How do you get a helical binder to hold on to a stretch of beta strands where greasy side chains alternate with charged ones? It has to cover the hydrophobic groups without leaving the neighbouring charges buried and unpaired. That is the problem at this site on a CheW-like domain-containing protein from Rhodospirillales. The verdicts on binding all come from assessing predicted structures, so both the structures and the outcomes are computed, with nothing measured.

Target: MNQTHDLAAVEPTLELVTMSLGEHAFGVAVKHVHDILGPQQVAAVPLTSEAVLGSINLRGRIVTVLDLAVVLGLKRVTEADRALNVVIADDKELYALMVDNVGEVMTLPCSTLEPLPPTFPAGWRAISNGIFKLPDHLLLTLEPDRILAVIKAQSGKQA

Starting minibinder, 82 residues: RRETMREVFERSRRRLERARSPEEAREIRRELREANAGLIRDHLRARIAILRGGDVEAARRRLEELNFDGYFELFEELIRER

Co-folded model of the target and the binder:
């Protein structure tokens, strides 16, 4: 009965869809990503959070489009009609994160995930579980449910 | 060699129809979620290849083989417990 020796060599990994805003790189676990779309015609919606750009129709479903740059206090470099959309799922609803670009699907060892340094902005720490230090840049993880919680809190403050 | 979404759906449906306990059904659904995650990953890689200008022809063939839109809603219905 030596099966535990065989299993001890297995290293847990996390698969991430990578994306960018300017020089900043982010990753969302593949399990949360429903689709990746090219540029979309976004129907504007008035009287909503600044982070909500509007909606799109994806296969008959209404998908709310979120400006990830606003959530992070950054500026998106790409115009909305050229930006890409990463569709994420939350329990019952689909949302799209509008980003400048998407990268490859990466598989990274869970053991290399590090906590965000306390010097990172509070808004970034609120929506991330940590960073991966890659050879030439940092990759910030994003937690979809935390992003949505931040957006809902902002909507509750609207007068 | 790679499973299609249709093959995963049909295999899992048959196993669920034969399941005799809630525990067996939960395990089958867990396995189905794992298999579907792999197919979603393949779908996303093909989408990315098209969007980034990779091997577009191979990517389009993979998307047609997967038929993600044709099976995804049915898969979601099957994975829901009730």
């Amino acid at each position: 009965m030596n099966q535990t020796h065989d299993l001890a060599a297995v290293e847990p990994t996390l698969e991430l869809v990578t994306m960018s805003l300017g020089e900043h790189a982010f990753g969302v676990a593949v399990k949360h990503v429903h689709d990746i779309l090219g540029p979309q015609q976004v129907a504007a919606v008035p009287l909503t959070s600044e982070a909500v750009l509007g909606s799109i129709n994806l296969r008959g479903r209404i998908v709310t489009v979120l400006d990830l740059a606003v959530v992070l206090g950054l500026k998106r470099v790409t115009e909305a009609d050229r930006a890409l959309n990463v569709v994420i799922a939350d329990d019952k609803e689909l949302y799209a994160l509008m980003v400048d670009n998407v990268g490859e699907v990466m598989t990274l060892p869970c053991s290399t995930l590090e906590p965000l340094p306390p010097t990172f902005p509070a808004g970034w720490r609120a929506i991330s579980n940590g960073i991966f230090k890659l050879p030439d840049h940092l990759l910030l993880t994003l937690e979809p449910d935390r992003i949505l919680a931040v957006i809902k809190a902002q909507s509750g403050k609207q007068a | 060699r790679r499973e299609t979404m249709r093959e995963v759906f049909e295999r899992s449906r048959r196993r669920l129809e034969r399941a005799r306990s809630p525990e067996e059904a939960r395990e089958i659904r867990r396995e189905l979620r794992e298999a579907n995650a792999g197919l979603i990953r393949d779908h996303l890689r093909a989408r990315i290849a098209i969007l980034r200008g990779g091997d577009v022809e191979a990517a389009r063939r993979r998307l047609e083989e997967l038929n993600f839109d044709g099976y995804f809603e049915l898969f979601e219905e099957l994975i829901r417990e009730r």

The binder presents mainly its second helix to the target, with support from the fourth helix and a loop. A script picks the edits, always on the binder, and each round is compared with the parent, meaning the best design so far.

Round 1 is R41Q/L51Q. R41 forms a salt bridge with the target's E15, and L51 rests on its I36 and L37. By the model, the variant is much less likely to bind, and it has no reliable placement. Glutamine removes a charge at one position and adds polarity against hydrophobic groups at the other, so either edit could be responsible.

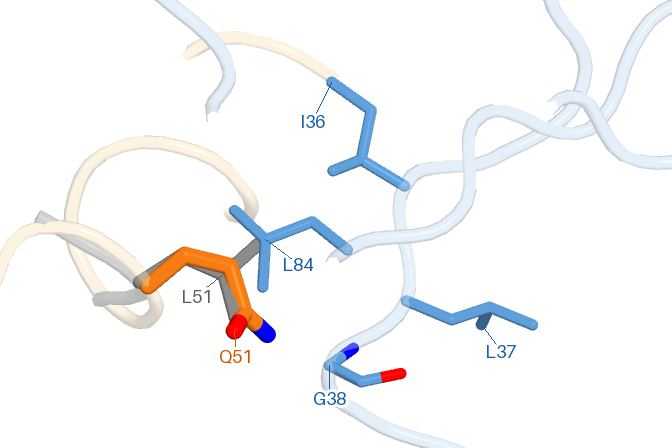
L51Q beside target I36, L37, G38 and L84, with the old side chain gray, the new one orange and target residues blue. Throughout, dashed lines are the polar contacts of just the one model drawn; the description keeps to bonds found in a majority of the models.

Round 2 tries L44N/D69I/F72Y. L44 lies against target V33, D35 and I36, D69 pairs with target R59 while sitting near the like-charged D35, and F72 touches target H34. Predicted affinity is far lower, with no trustworthy pose. A small polar residue probably suits L44's largely greasy seat poorly, although the D69 ion pair goes too.

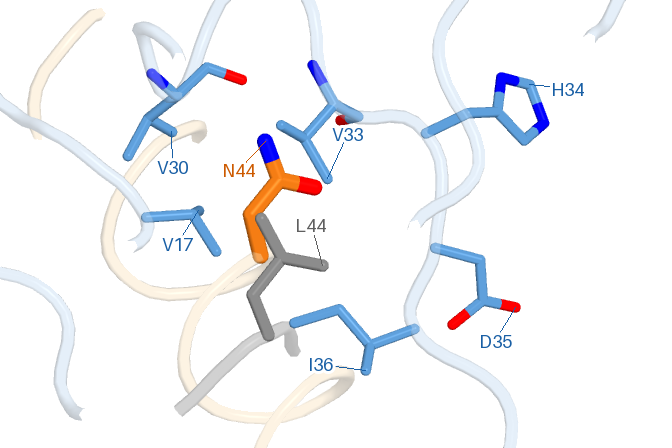
L44N, overlaid on the parent's pose, near target V30, V33, D35 and I36.

In round 3, R45W/F72T replaces the arginine lying on target V105 and the ring against target H34. The pair is predicted to be harmful. The docking is too uncertain to read contacts from, but threonine probably covers less of H34 than phenylalanine does.

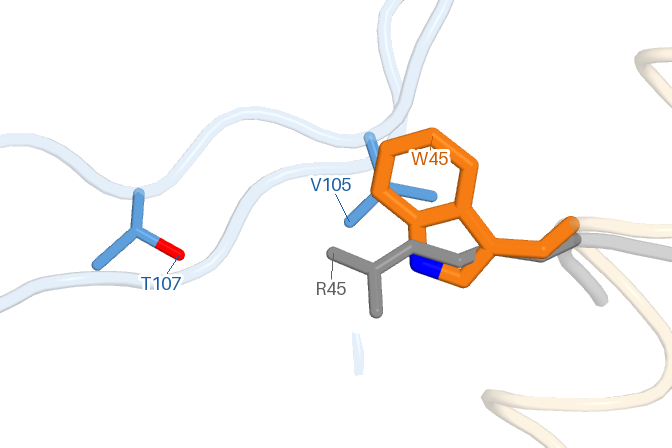
R45W with target V105 and T107.

Round 4 brings in three aromatics, L44Y/L51F/R52F. The two leucines flank target I36, and R52 sits against target G103. Binding becomes far less likely in the model, which finds no convincing arrangement. Rigid rings may fit badly where aliphatic chains sat close to the strands.

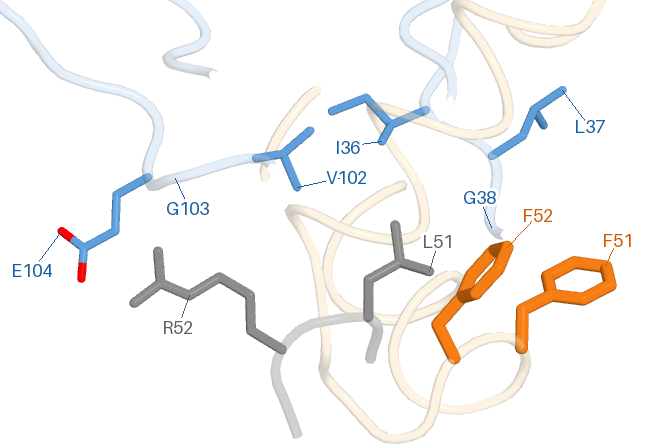
L51F and R52F, overlaid on the parent's pose, near target I36, L37, V102 and G103.

Round 5, H43R/R45F/F72N, changes a hydrogen bond partner of target D35 and the residues touching target V105 and H34. Predicted affinity is lower and the pose is unresolved. Arginine could in principle pair with D35, but any such benefit is hidden by the other two edits.

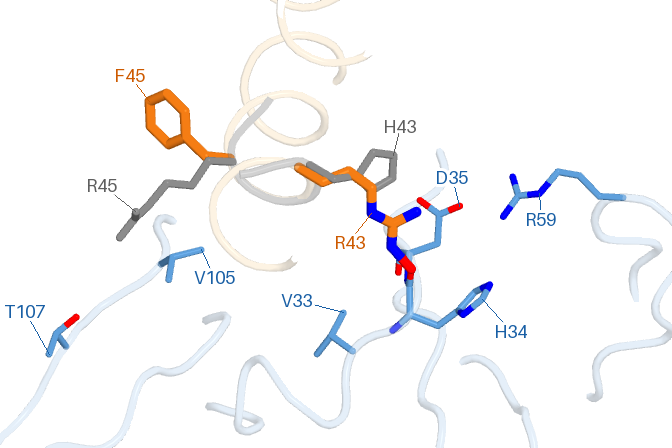
H43R and R45F with target H34, D35, R59 and V105.

Round 6 is I48V/L51E/R52N. I48 and L51 both contact target I36, with R52 next to target G103. The model rates the set as harmful and cannot place the binder with confidence. Trimming the isoleucine while putting a carboxylate beside I36 and L37 plausibly spoils the hydrophobic contact.

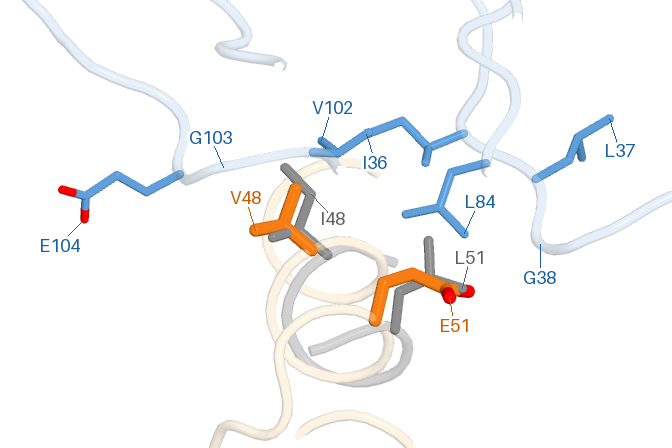
I48V and L51E around target I36, L37, L84 and V102.

For round 7, R41P/L44Q/R45Q alters the residues facing target E15, the V33 to I36 stretch and V105. This variant is much less likely to bind, by the model, and no dependable complex emerges. Proline can disrupt the helix as well as remove the salt bridge, and glutamine makes position 44 polar.

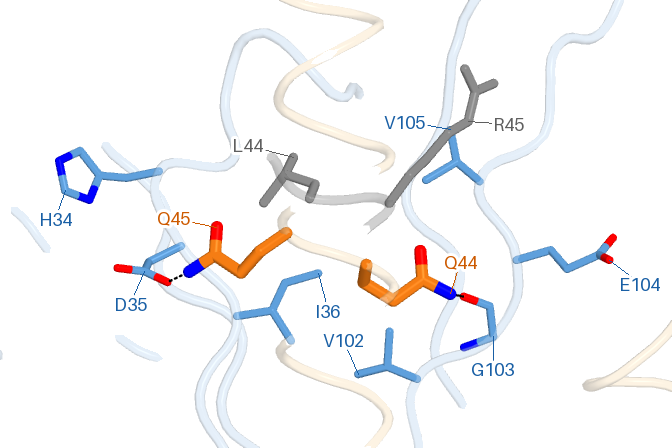
L44Q and R45Q near target D35, I36 and V105.

Round 8, L44K/L51N, swaps the leucines on either side of target I36. Predicted affinity falls sharply, leaving the binding mode undefined. Although the target's D35 is nearby, a charge and an amide are probably poor substitutes for two nonpolar contacts.

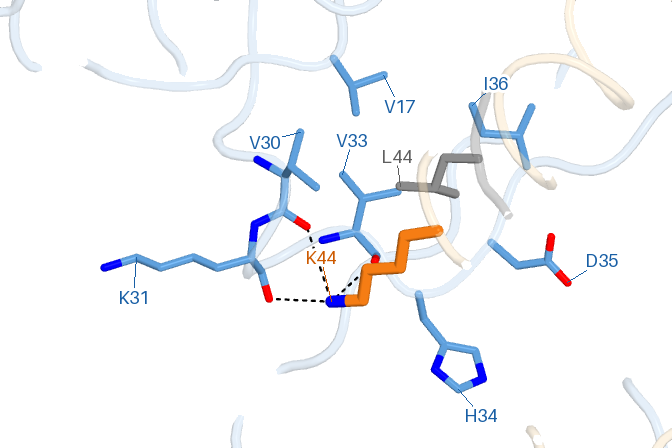
L44K among target V30, V33, D35 and I36.

Round 9 makes R45K/I48V/L51S, at positions touching target V105, I36 and L37. The combination is predicted to be harmful, again without a credible pose. Lysine keeps the charge, but all three side chains get smaller, which may leave too little surface in contact.

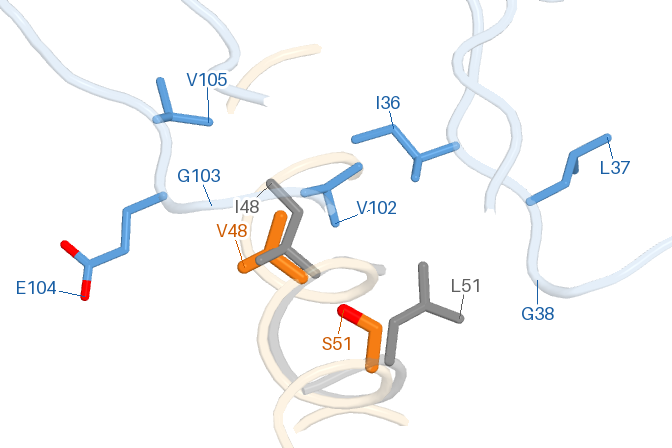
I48V and L51S, overlaid on the parent's pose, near target I36, L37 and V102.

Round 10 enlarges the leucines around target I36 with L44F/L51W. The model finds binding much less likely and offers no firm geometry. Both replacements are hydrophobic, so the trouble is probably size or shape.

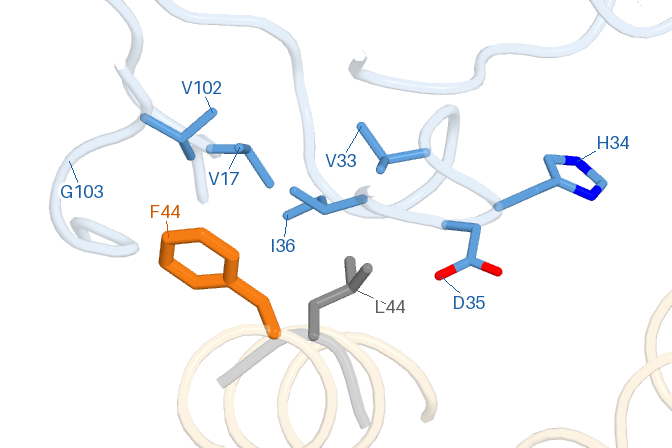
L44F facing target V17, V33, I36 and V102.

Round 11 is R45A/I48L/R52I, where the old residues meet target V105, I36 and G103, respectively. These edits are predicted to be very harmful, and the placement is unreliable. Two long, charged side chains go and the branching at 48 moves, with no way to separate the effects.

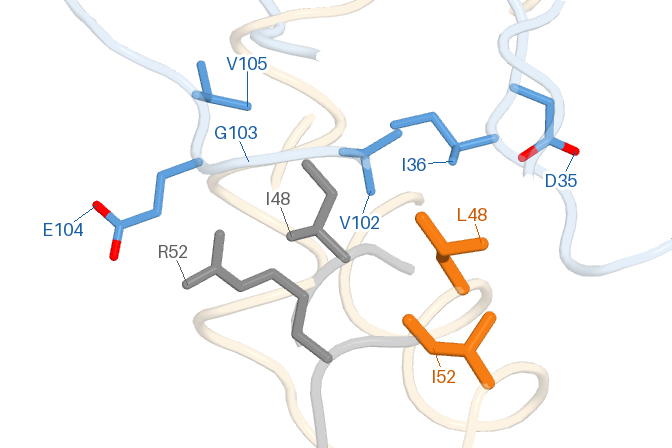
I48L and R52I, overlaid on the parent's pose, near target I36, V102 and G103.

In round 12, L51M/D69Q changes the leucine on target I36 and L37 and the aspartate paired with target R59. Predicted affinity is much lower. Losing the ion pair may contribute, but with no usable pose, so large a drop from mild substitutions is unexplained. The starting design is still the parent.

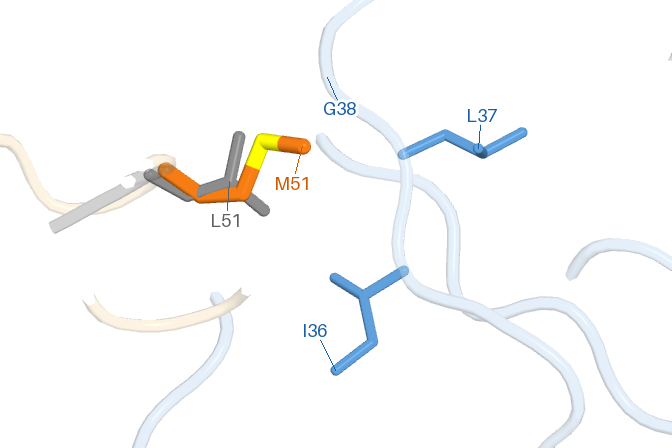
L51M next to target I36, L37 and G38.

Round 13 tries H43Y/L51A. H43 hydrogen bonds to target D35, and L51 covers target I36 and L37. The pair is predicted to be helpful, and the variant becomes the parent. Y43 keeps a hydrogen bond to D35 and also lies against it, while A51 only grazes target I36, L37, G38 and L84. Binder L44 trades D35 and I36 for the target's V30, R47 picks up I36, and R52 leaves G103. Tyrosine's extra contact is a plausible source of the gain, though neither edit is tested alone.

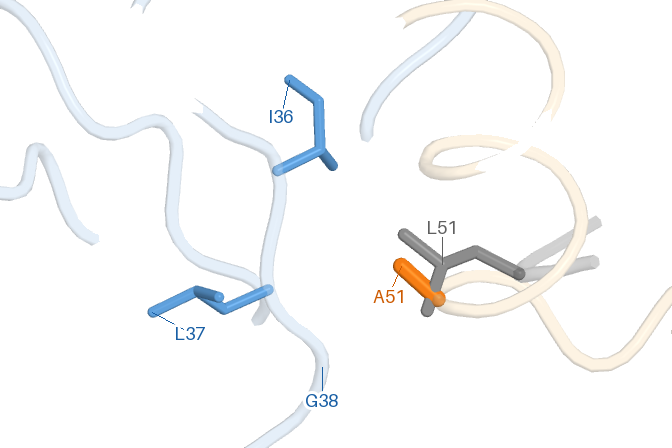
L51A beside target I36, L37 and G38.

Round 14 is A37L/D69M, and in the new parent neither old residue has a persistent contact with the target. By the model, the variant is less likely to bind. The binder's new L37 just brushes target E15, M69 finds no steady partner, and the pose shifts, with I48 losing target E104. The added bulk seems to disturb the fit while gaining little.

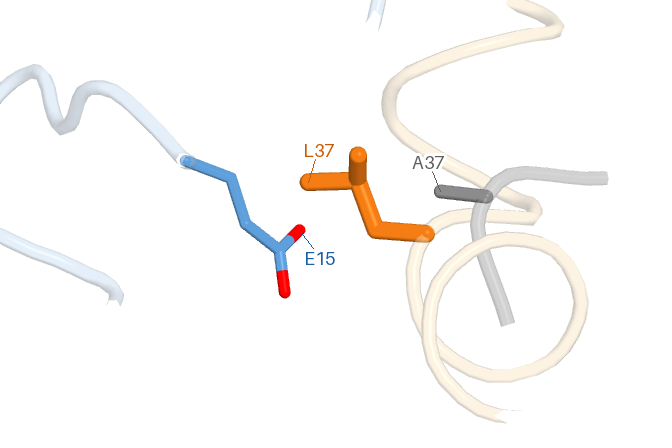
A37L with target E15.

Round 15 makes R47M/I48V. R47 forms a salt bridge with target D35, hydrogen bonds to the backbone of I36 and lies against that residue, though it is also near the target's positive R59. I48 contacts target I36, V102 and E104. Predicted affinity is far lower, with no well-defined complex. Methionine can replace neither of arginine's polar bonds, and valine probably thins the packing next door.

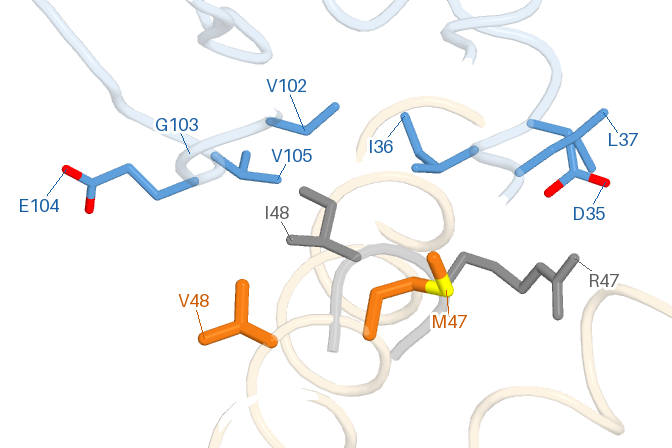
R47M and I48V, overlaid on the parent's pose, near target D35, I36, V102 and E104.

Round 16 is R47T/E76K/I79V. R47 holds target D35 and I36, E76 touches target H34 and pairs with R61, and I79 has no regular contact. The model calls this strongly harmful and cannot settle on a pose. Threonine is probably too short for arginine's job, and lysine puts a positive charge near the target's R61.

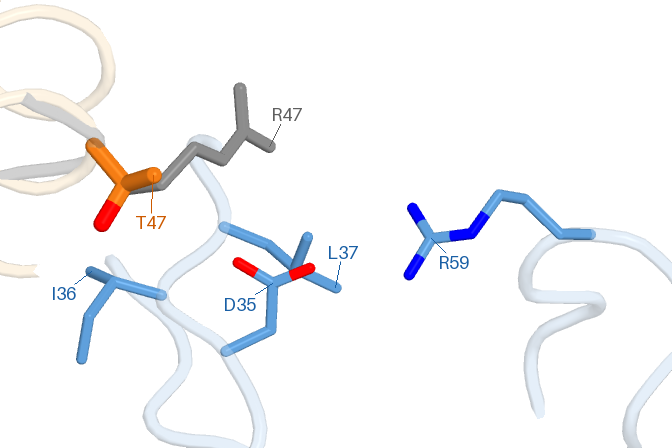
R47T with target D35, I36, L37 and R59.

Round 17 tries A51L/F72Y/E76Q. A51 scarcely reaches the target's hydrophobic patch, F72 rests on target H34, and E76 contacts both H34 and R61. Predicted affinity is higher, so all three edits are carried forward. L51 now covers target I36, L37 and L84, binder L44 regains I36, and R52 reaches target V102. Y72 only skims H34, Q76 keeps H34 but gives up the salt bridge, and binder E73 comes near the like-charged D35. Fuller hydrophobic packing probably outweighs those costs, though no edit is isolated. F72Y also appeared in round 2, so it can evidently be tolerated in different company.

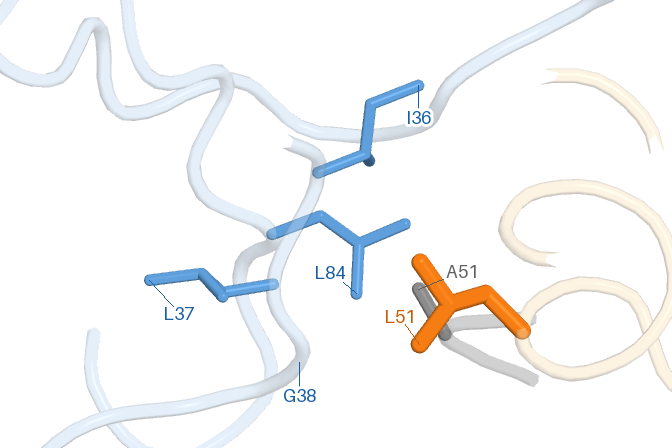
A51L against target I36, L37, G38 and L84.

Round 18 is I40K/L51A. I40 makes only a glancing contact with target V30, while L51 sits on target I36, L37 and L84. The variant is less likely to bind, by the model, and the parent stays. K40 contacts V30 and hydrogen bonds to the backbone of target V30 and V33, but A51 hardly reaches its patch. The L44 contact with I36 and the R52 contact with V102 both vanish, reversing gains from round 17. That suggests leucine helps seat the helix, and that round 13 may have improved despite its alanine.

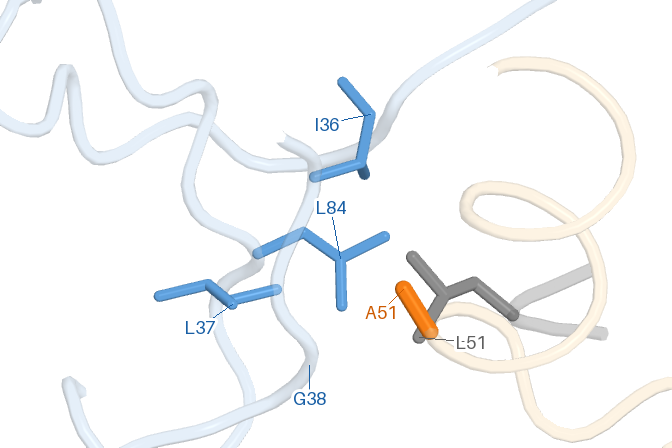
L51A alongside target I36, L37, G38 and L84.

The best design overall comes from round 17 and differs from the start by H43Y/F72Y/E76Q. Its predicted affinity is far higher than the start's, and its interface is modelled with confidence.

Final design: RRETMREVFERSRRRLERARSPEEAREIRRELREANAGLIRDYLRARIAILRGGDVEAARRRLEELNFDGYYELFQELIRER

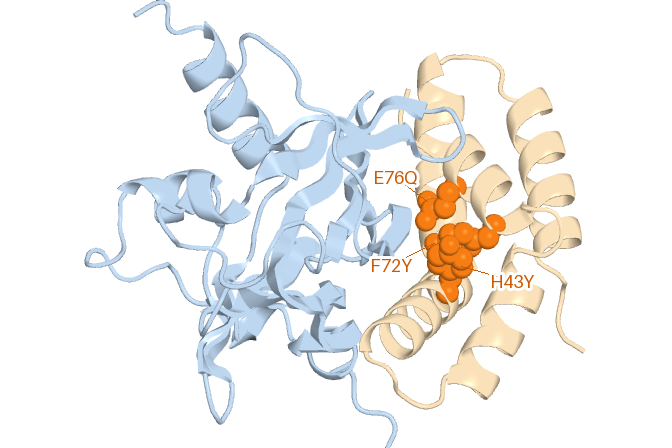
The whole final complex, with the target pale blue, the binder pale orange and side chains that differ from the start as orange spheres.

So what does this target want? The predictions favor a row of medium-sized aliphatic side chains around its I36. Binder L44 covers target V30, V33 and I36, I48 spans I36, V102 and E104, and L51 reaches I36, L37 and L84. Every variant that changes 44 or 48 fares worse. Position 51 tolerates alanine but appears to prefer leucine.

Beside that row, the model favors long polar side chains that meet the target's acids and backbone. R47 and Y43 share target D35, with R47 also bonding to the I36 backbone. R41 pairs with target E15, and R45 and R52 hydrogen bond to the backbone of target V105 and V102. At the rim, binder E73 and E77 pair with target R59 and R61, while neutral Q76 is enough against H34.

The predictions argue against polar or aromatic replacements in the aliphatic row, shortening I48, removing the interface arginines and putting proline in the contact helix. Since every round changes several residues, treat these as patterns in the modelling that have yet to be tested position by position.